# A minibinder for the molybdopterin synthase sulfur carrier subunit

The target was the bacterial molybdopterin synthase sulfur carrier subunit.

Target sequence: MSASTIRTTMTVGVLFFAQLRDRVGADELAVSLPSGSTGADLVEWLSQRDPTVRDLLRVSRLAINGEYAARDRVLHNGDEAAVIPPVSGG

Starting binder sequence: SPALMKQLRLFRKLVVIMKDFVNQGGSIEDGKQIMKNRVAVILKDPKLTKAEKKEYKKESYKMIDEFEAEMKAQ

Folding the sequences together gives this model.
């Protein structure tokens, strides 16, 4: 056994809809996160990857495997996370 | 067409999410607008041909109409 157990990563599939897809430039993205990461951790990862959409991501809702979820929802390997921006920007 | 089929598959996933949104208390009109915003983005996508965009708009709006009817019926 090594001196420490290295926590594993997991992969979450992220779907971008509506104006968020246009601003991100992709329909989907595979994101690698530490095991035990939450929806909030995913949103922060996306915000750091593309700071230009940070404000939009903050007001977007998250759906995990087809169901809306709070940001504190723990994610699991193979989860599908849809990021749904609000209807209005004005 | 693989590009069209991908977009229709993704739109069906969005419909499922919008039904959950309404079932959790979201408004039908907001759900419709989110779906229409998606359509507008895809109609501008250069990876689809004009014929593919026409078919996508037809099928997606059909799905939006069905969504509205289903949500109003419950």
């Amino acid at each position: 056994m090594s001196a420490s157990t290295i926590r594993t990563t997991m992969t979450v599939g992220v779907l971008f809809f509506a104006q968020l897809r246009d601003r991100v430039g992709a329909d989907e993205l595979a994101v690698s996160l530490p095991s035990g990461s939450t929806g909030a951790d995913l949103v922060e990862w996306l915000s750091q990857r593309d700071p230009t959409v940070r404000d939009l991501l903050r007001v977007s809702r998250l759906a995990i495997n087809g169901e809306y979820a709070a940001r504190d929802r723990v994610l699991h390997n193979g989860d599908e996370a849809a990021v749904i921006p609000p209807v209005s920007g004005g | 067409s693989p590009a069209l089929m991908k977009q229709l598959r993704l739109f069906r996933k969005l419909v499922v999410i919008m039904k959950d949104f309404v079932n959790q208390g979201g408004s039908i009109e907001d759900g419709k607008q989110i779906m229409k915003n998606r359509v507008a983005v895809i109609l501008k996508d250069p990876k689809l041909t004009k014929a593919e965009k026409k078919e996508y708009k037809k099928e997606s709006y059909k799905m939006i109409d069905e969504f509205e009817a289903e949500m109003k019926a419950q």

All structures and binding effects described here were predicted by computation, and none was measured at the bench.

## The paired helices

The first variant combined L10A and L14P in binder helix 1 with I34T in helix 2, and it was strongly disfavored by the calculation. In the starting design, L10 lay against target D27, L14 against target F17, and I34 against target I84 and V87. The variant could not be placed reliably on the target. Proline tends to break a helix, and the other substitutions removed nonpolar surface, so any of them could have contributed. The starting design remained the template, the best design so far and the basis for the next comparison.

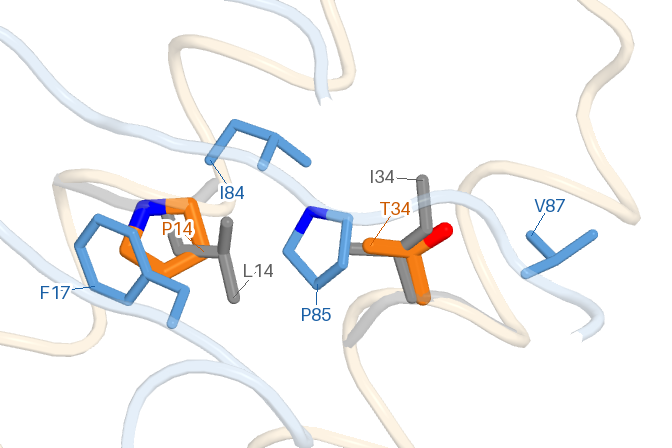
Binder substitutions I34T and L14P are overlaid on the template's pose near target F17, I84, P85 and V87, with old side chains in gray, new ones in orange and target residues in blue. Throughout, dashed lines are the polar contacts of just the one model drawn; a bond that most other predictions lack is treated as absent in the text.

Pairing N37D in helix 2 with K47A in a loop was strongly favored, and this variant became the template. N37 had only grazed target A18, Q19 and V87, whereas D37 formed hydrogen bonds to both the backbone and the side chain of target S88. A carboxylate is a good acceptor for amide and hydroxyl groups, which made D37 the likelier source of the gain. Binder position 47 had no lasting target contact in either form, although its effect was not tested separately.

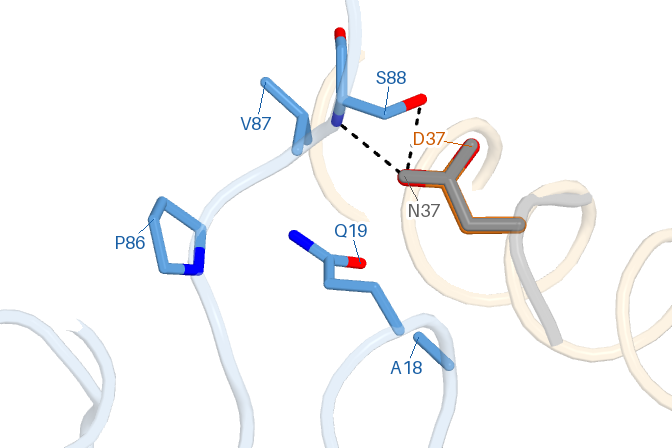
Binder substitution N37D is shown with target A18, Q19, V87 and S88.

The next variant carried V16N and I17R in helix 1 and D45I in the loop, and the calculation strongly disfavored it. In the template, I17 sat on a largely nonpolar patch formed by target A63, G66, Y68 and I84. Binder V16 brushed target G66, and binder D45 made a salt bridge with target R21. No dependable complex emerged for the variant. Putting a long, charged side chain on the patch and removing the loop's acid were both plausible costs, as was making position 16 polar.

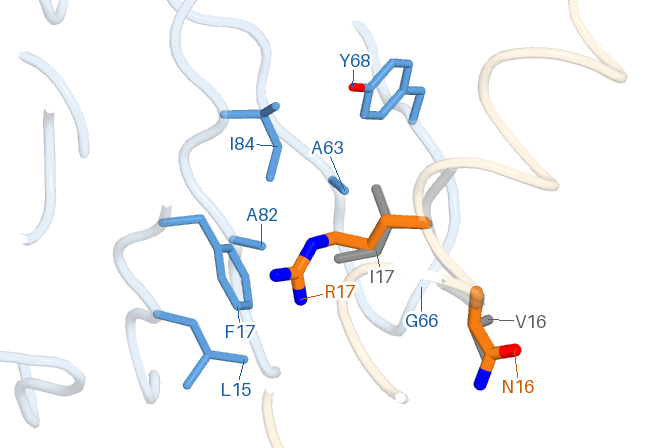
Binder substitutions I17R and V16N are overlaid on the template's pose near target A63, G66, Y68 and I84.

K6H and L14I in helix 1, together with V41Y in helix 2, were also strongly disfavored. K6 had formed a salt bridge with target D27, L14 had rested on target F17, and V41 had fitted against target A18 and D22. The variant's binding mode was too uncertain to interpret. Histidine is mostly uncharged at neutral pH, isoleucine branches closer to the backbone than leucine, and tyrosine needs far more room than valine, so lost charge, altered shape or crowding might each have mattered.

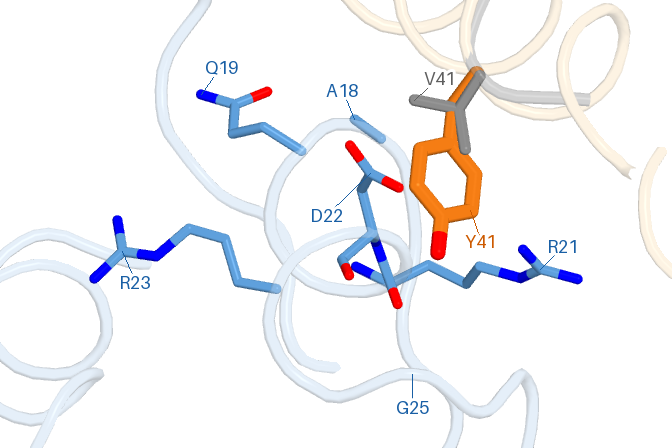
Binder substitution V41Y is overlaid on the template's pose near target A18, Q19, R21 and D22.

The calculation favored Q33K in helix 2 combined with S60A and A69K in helix 3, and all three entered the template. K33 leaned on target V87 as the glutamine had, while binder positions 60 and 69 made no steady contact with the target before or after. Elsewhere, binder L10 gained a contact with target L15. Alanine suits a helix better than serine, and added lysines might complement the target's acidic residues, but the contacts did not single out a cause.

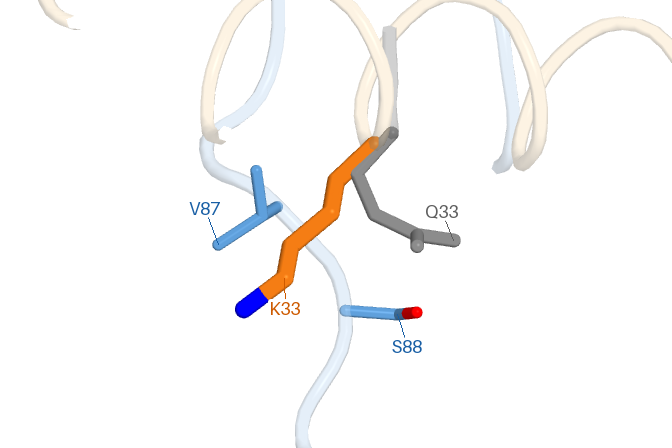
Binder substitution Q33K is shown beside target V87 and S88.

## The middle of helix 1

V16S, made alone in helix 1, was strongly disfavored by the calculation. Valine and serine both merely skimmed target G66, so the contacts did not explain the size of the loss. The nonpolar side chain may have supported the binder's own structure or sheltered the edge of the interface. Either reading would also fit the earlier variant containing V16N.

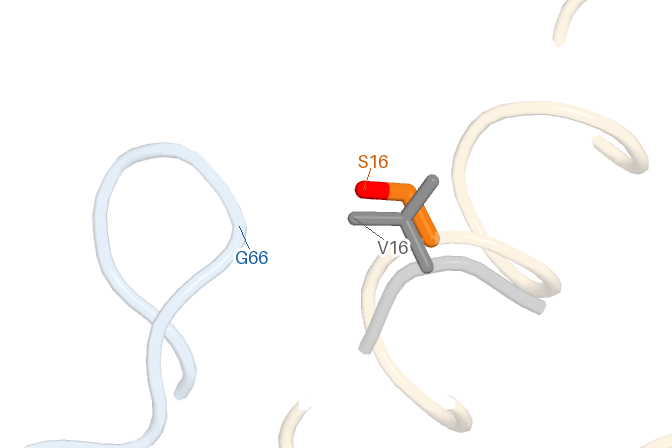
Binder substitution V16S is shown beside target G66.

A variant with L10A, I17E and D20P, all in helix 1, was strongly disfavored as well. L10 had touched target L15 and D27, and I17 had covered the patch around target A63 and I84. D20 had lain against target E67 while forming a hydrogen bond to the backbone of target Y68. The prediction settled on no trustworthy arrangement for the variant. A carboxylate on a nonpolar surface and a proline within a helix were both likely liabilities, but neither could be separated from the shortening of L10.

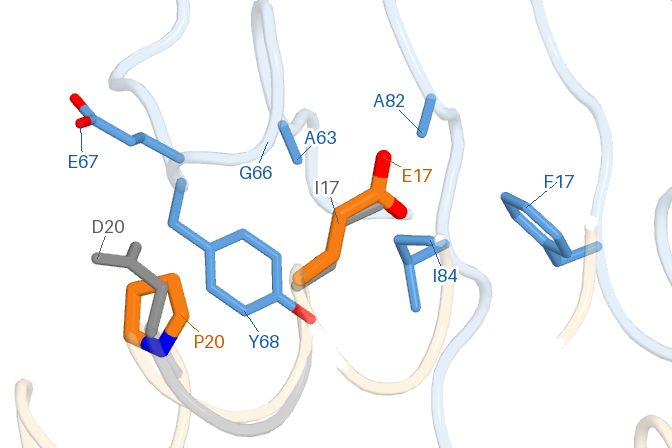
Binder substitutions I17E and D20P are overlaid on the template's pose near target A63, G66, E67, Y68 and I84.

## Helix 2 and the target surface around F17 and I84

The single substitution R38H in helix 2 was strongly favored and was carried into the template. R38 had appeared well connected, with packing against target F17 and A18, a hydrogen bond to the backbone of target F16 and a salt bridge with target D27. However, it also held a positive charge close to target R21.

H38 kept the packing and formed its hydrogen bond with the backbone of target A18 instead. In addition, binder I42 came to rest against target R21, and binder K6 gained a salt bridge with target E28. Relief of charge repulsion by a shorter, largely neutral side chain probably helped to outweigh the lost salt bridge.

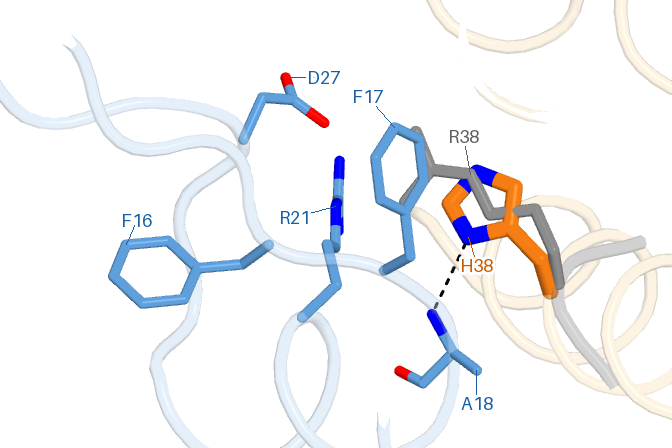
Binder substitution R38H is shown with target F16, F17, A18, R21 and D27.

K33I and I34M in helix 2, with D45E in the loop, were neither favored nor disfavored, so the template was unchanged. I33 still lay on target V87. M34 retained the contacts with target I84 and V87 and also reached target P85, while E45 preserved the salt bridge with target R21. Each new side chain could apparently do the work of the old one, and the added reach of methionine brought no net gain in this combination.

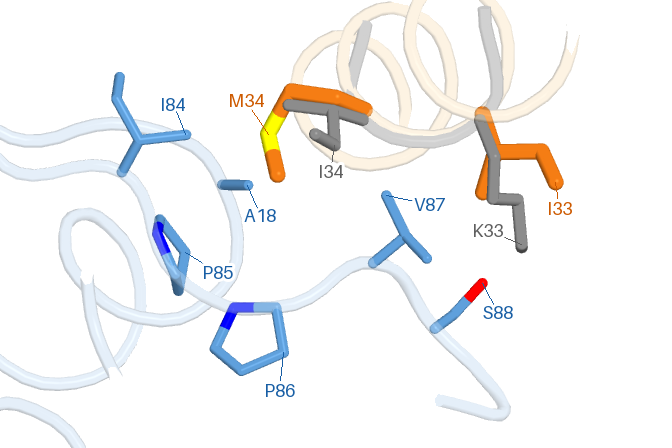
Binder substitutions I34M and K33I are shown with target I84, P85, P86 and V87.

The calculation was indifferent to I17S combined with F21L in helix 1, and the pair was not kept. S17 made only glancing contact with the patch that I17 had covered, while L21 replaced phenylalanine against target Y68. Nearby binder residues gained contacts: K13 with target L15, V16 with target G66, and M18 with target I84. These may have compensated for the smaller side chain. Position 17 thus tolerated a small, neutral residue in this setting, which suggested that any harm from arginine or glutamate there involved more than the loss of isoleucine.

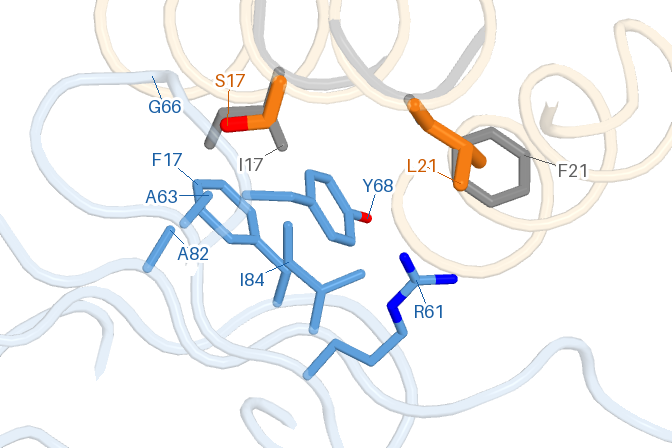
Binder substitutions I17S and F21L are shown with target R61, A63, G66, Y68 and I84.

K32M and H38Q in helix 2, together with E52D in helix 3, came out about level with the template and were not adopted. Q38 no longer packed against target A18, but it kept the hydrogen bond to that residue's backbone and the contact with target F17. Binder positions 32 and 52 had no persistent partner on the target in either form. The result suggested that position 38 did not need a ring, and that an uncharged hydrogen-bonding side chain of moderate size could serve.

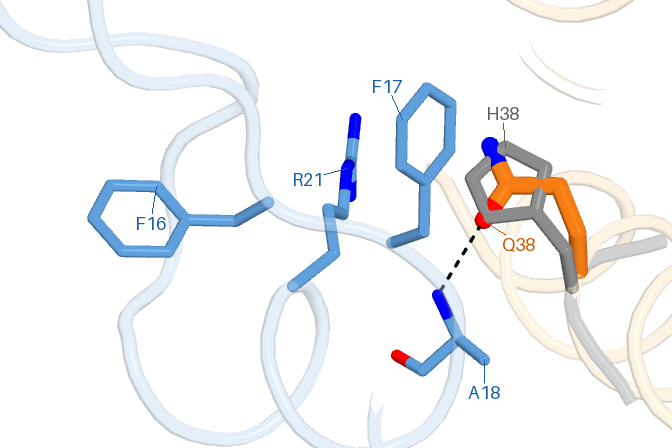
Binder substitution H38Q is shown with target F16, F17, A18 and R21.

When F21S and Q24V in helix 1 were combined with H38W in helix 2, the variant was strongly disfavored. In the template, F21 lay against target Y68 and Q24 formed a hydrogen bond to its backbone, while H38 engaged target F17 and A18. The variant yielded no convincing docked structure. Tryptophan may have been too broad for a site that accepted histidine and glutamine, although the simultaneous changes opposite target Y68 could also have been responsible.

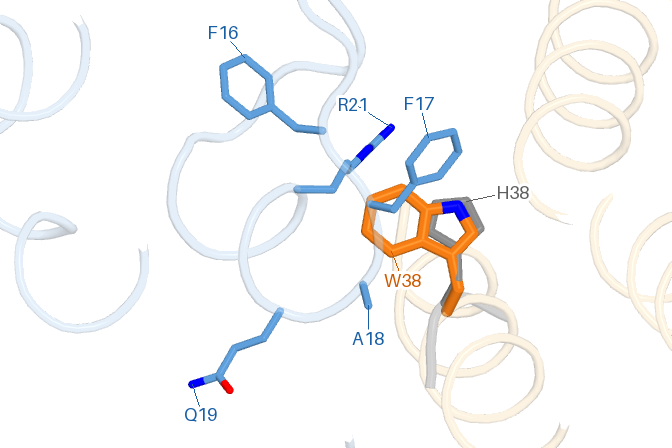
Binder substitution H38W is overlaid on the template's pose near target F16, F17, A18 and R21.

D20V in helix 1 with I34E in helix 2 was disfavored by the calculation. V20 touched target Y68 but gave up the hydrogen bond to its backbone and the contact with target E67. E34 stayed against target I84 but lost target V87, and binder I17 no longer packed against target G66. Valine has no side-chain group for hydrogen bonding, and glutamate is a poor match for nonpolar neighbors, so the penalty could have arisen at either position.

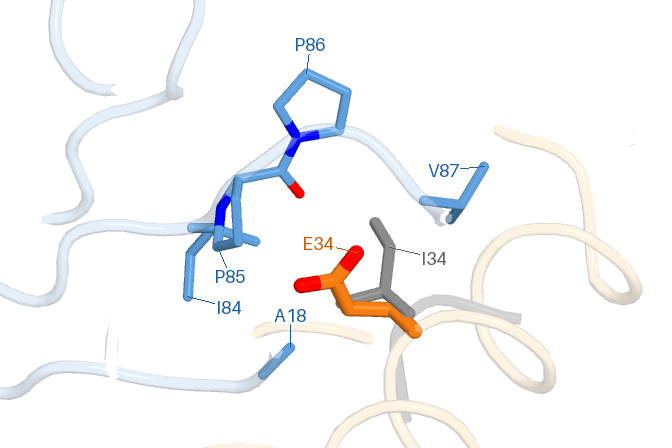
Binder substitution I34E is shown with target A18, I84, P85 and V87.

## The acidic edge at target D27 and E28

Q7A, near the start of helix 1, was neutral in the calculation and left the template as it was. Q7 had formed a hydrogen bond with target D27, whereas alanine made no stable target contact. The bond evidently contributed little to predicted binding, as is common at the edge of an interface, where water can satisfy the same groups.

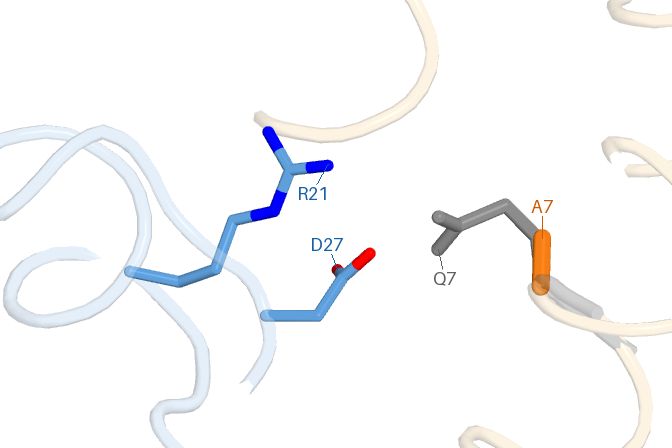
Binder substitution Q7A is shown with target R21 and D27.

At the same position, Q7K was likewise neither favored nor disfavored. K7 lay against target D27 and formed a salt bridge with it, but also approached the positive charge of target R21. Binder K6 lost its own bridge to target D27, and binder D45 came close to that acid. Packing against target R21 passed from binder I42 to H38. The new ion pair seemed to replace an existing one while adding some repulsion, with no net benefit.

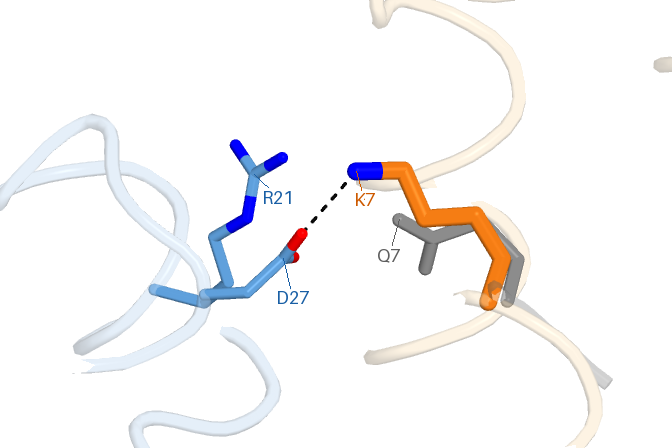
Binder substitution Q7K is shown with target R21 and D27.

The calculation showed no preference between R9K, also in helix 1, and the template. R9 had made only marginal contact with target E28, and K9 had no consistent partner. The substitution conserved the positive charge at a position that appeared to do little at the interface.

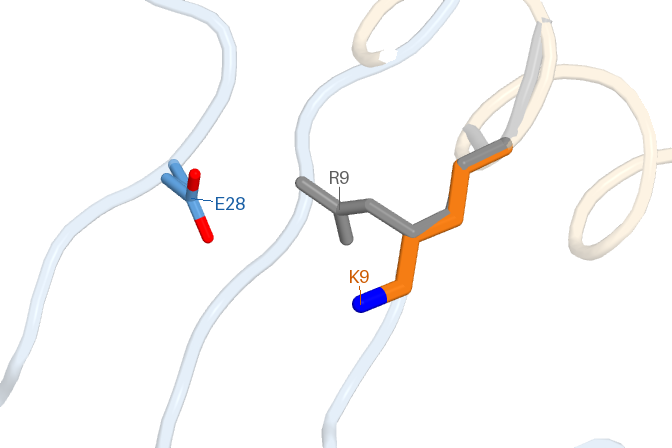
Binder substitution R9K is shown beside target E28.

## Around target Y68 and V87

I17L and F21R in helix 1, with K33I in helix 2, were together neither favored nor disfavored. L17 kept target G66 and I84 as partners and exchanged target A63 and Y68 for F17. The new arginine at binder position 21 still lay against target Y68, although near the like charge of target R61, and I33 remained on target V87. The patch apparently accepted a different nonpolar shape, and the target's tyrosine could pack against an arginine as it had against phenylalanine or leucine.

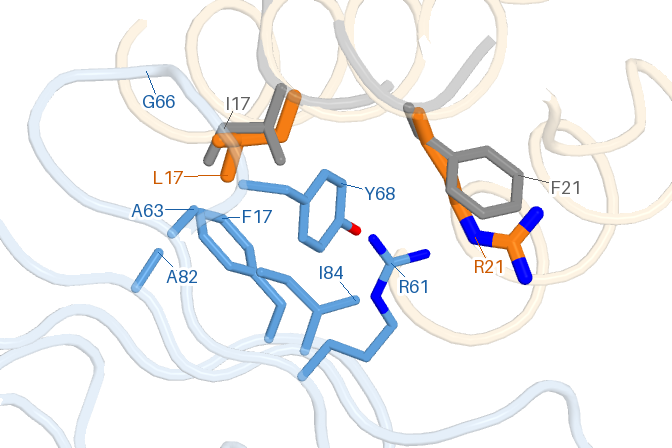
Binder substitutions I17L and F21R are shown with target F17, R61, G66, Y68 and I84.

Combining D20N and Q24N in helix 1 made no appreciable difference to the calculation. N20 reproduced the contact with target E67 and the hydrogen bond to the backbone of target Y68, suggesting that a negative charge was unnecessary at this position. N24, shorter than the glutamine it replaced, lost its own hydrogen bond to that backbone. That bond seemed dispensable, at least while binder position 20 stayed engaged.

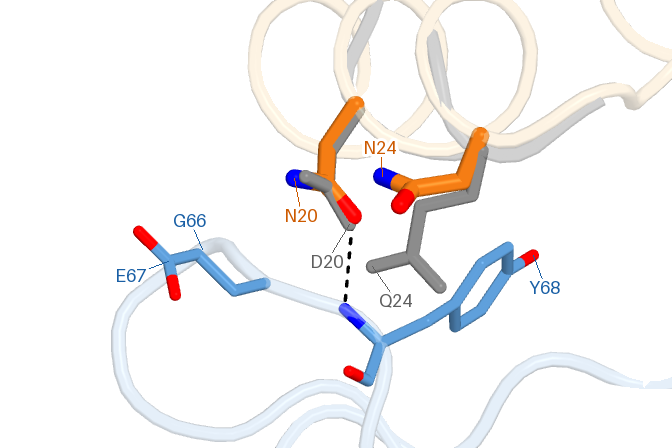
Binder substitutions D20N and Q24N are shown with target G66, E67 and Y68.

D30L in helix 2 was favored no more and no less than the template, and it was not retained. Aspartate and leucine both rested against target V87. Leucine was the closer chemical match to valine, but the contact may have been too peripheral for that to matter.

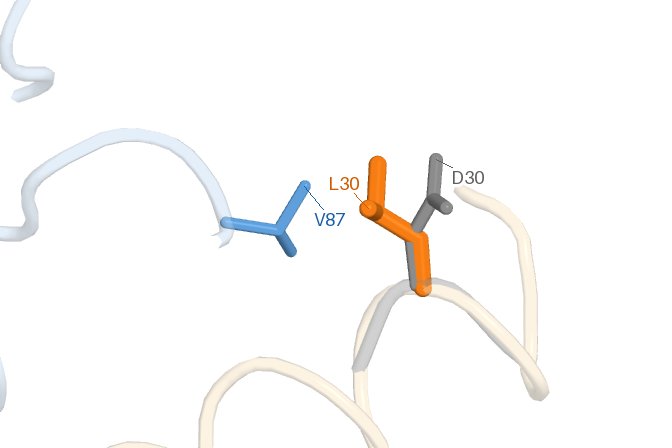
Binder substitution D30L is shown beside target V87.

## The interface as a whole

The best design overall was the template established by R38H, which also carried Q33K, N37D, K47A, S60A and A69K. The calculation strongly favored it over the starting design, and its interface was predicted with confidence.

Final binder sequence: SPALMKQLRLFRKLVVIMKDFVNQGGSIEDGKKIMKDHVAVILKDPALTKAEKKEYKKEAYKMIDEFEKEMKAQ

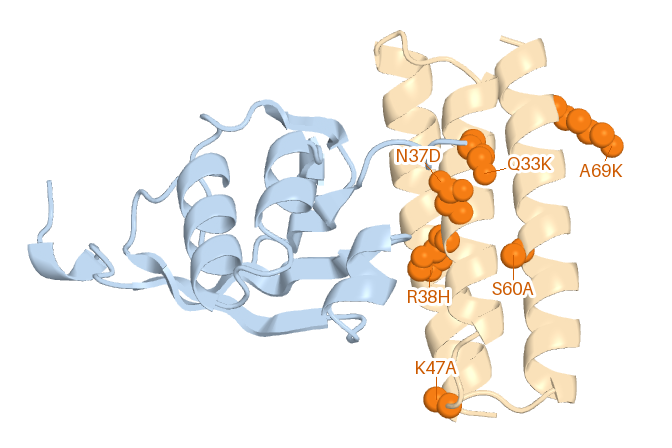
The whole final complex is shown with the target in pale blue, the binder in pale orange and the side chains that differ from the start as orange spheres.

The predictions favored a binder with a nonpolar center, in which L14 met target F17, I17 covered the patch around target A63 and I84, and I34 met target I84 and V87. Within combined variants, position 17 accepted leucine or serine and position 34 accepted methionine. At binder position 21, phenylalanine, leucine and arginine could all reach target Y68. Valine was strongly preferred to serine at binder position 16, despite its slight contact.

Around that center, the predictions favored hydrogen bonds to the target's backbone. These came from binder aspartate or asparagine at position 20 opposite target Y68, aspartate at 37 opposite target S88, and histidine or glutamine at 38 opposite target A18. Replacing arginine with histidine at position 38 was the only gain traced to a single substitution. The favored design also kept salt bridges from binder K6 to target D27 and E28, from binder K13 to target E80, and from an acid at binder position 45 to target R21, although none was tested alone. Binder positions 7, 9 and 30 were indifferent to the substitutions tried.

The predictions argued most directly against arginine at binder position 38, close to target R21, and serine at position 16. With less certainty, because the substitutions came in groups, they also argued against proline within helix 1, charged residues at positions 17 and 34, and large aromatic side chains at positions 38 and 41.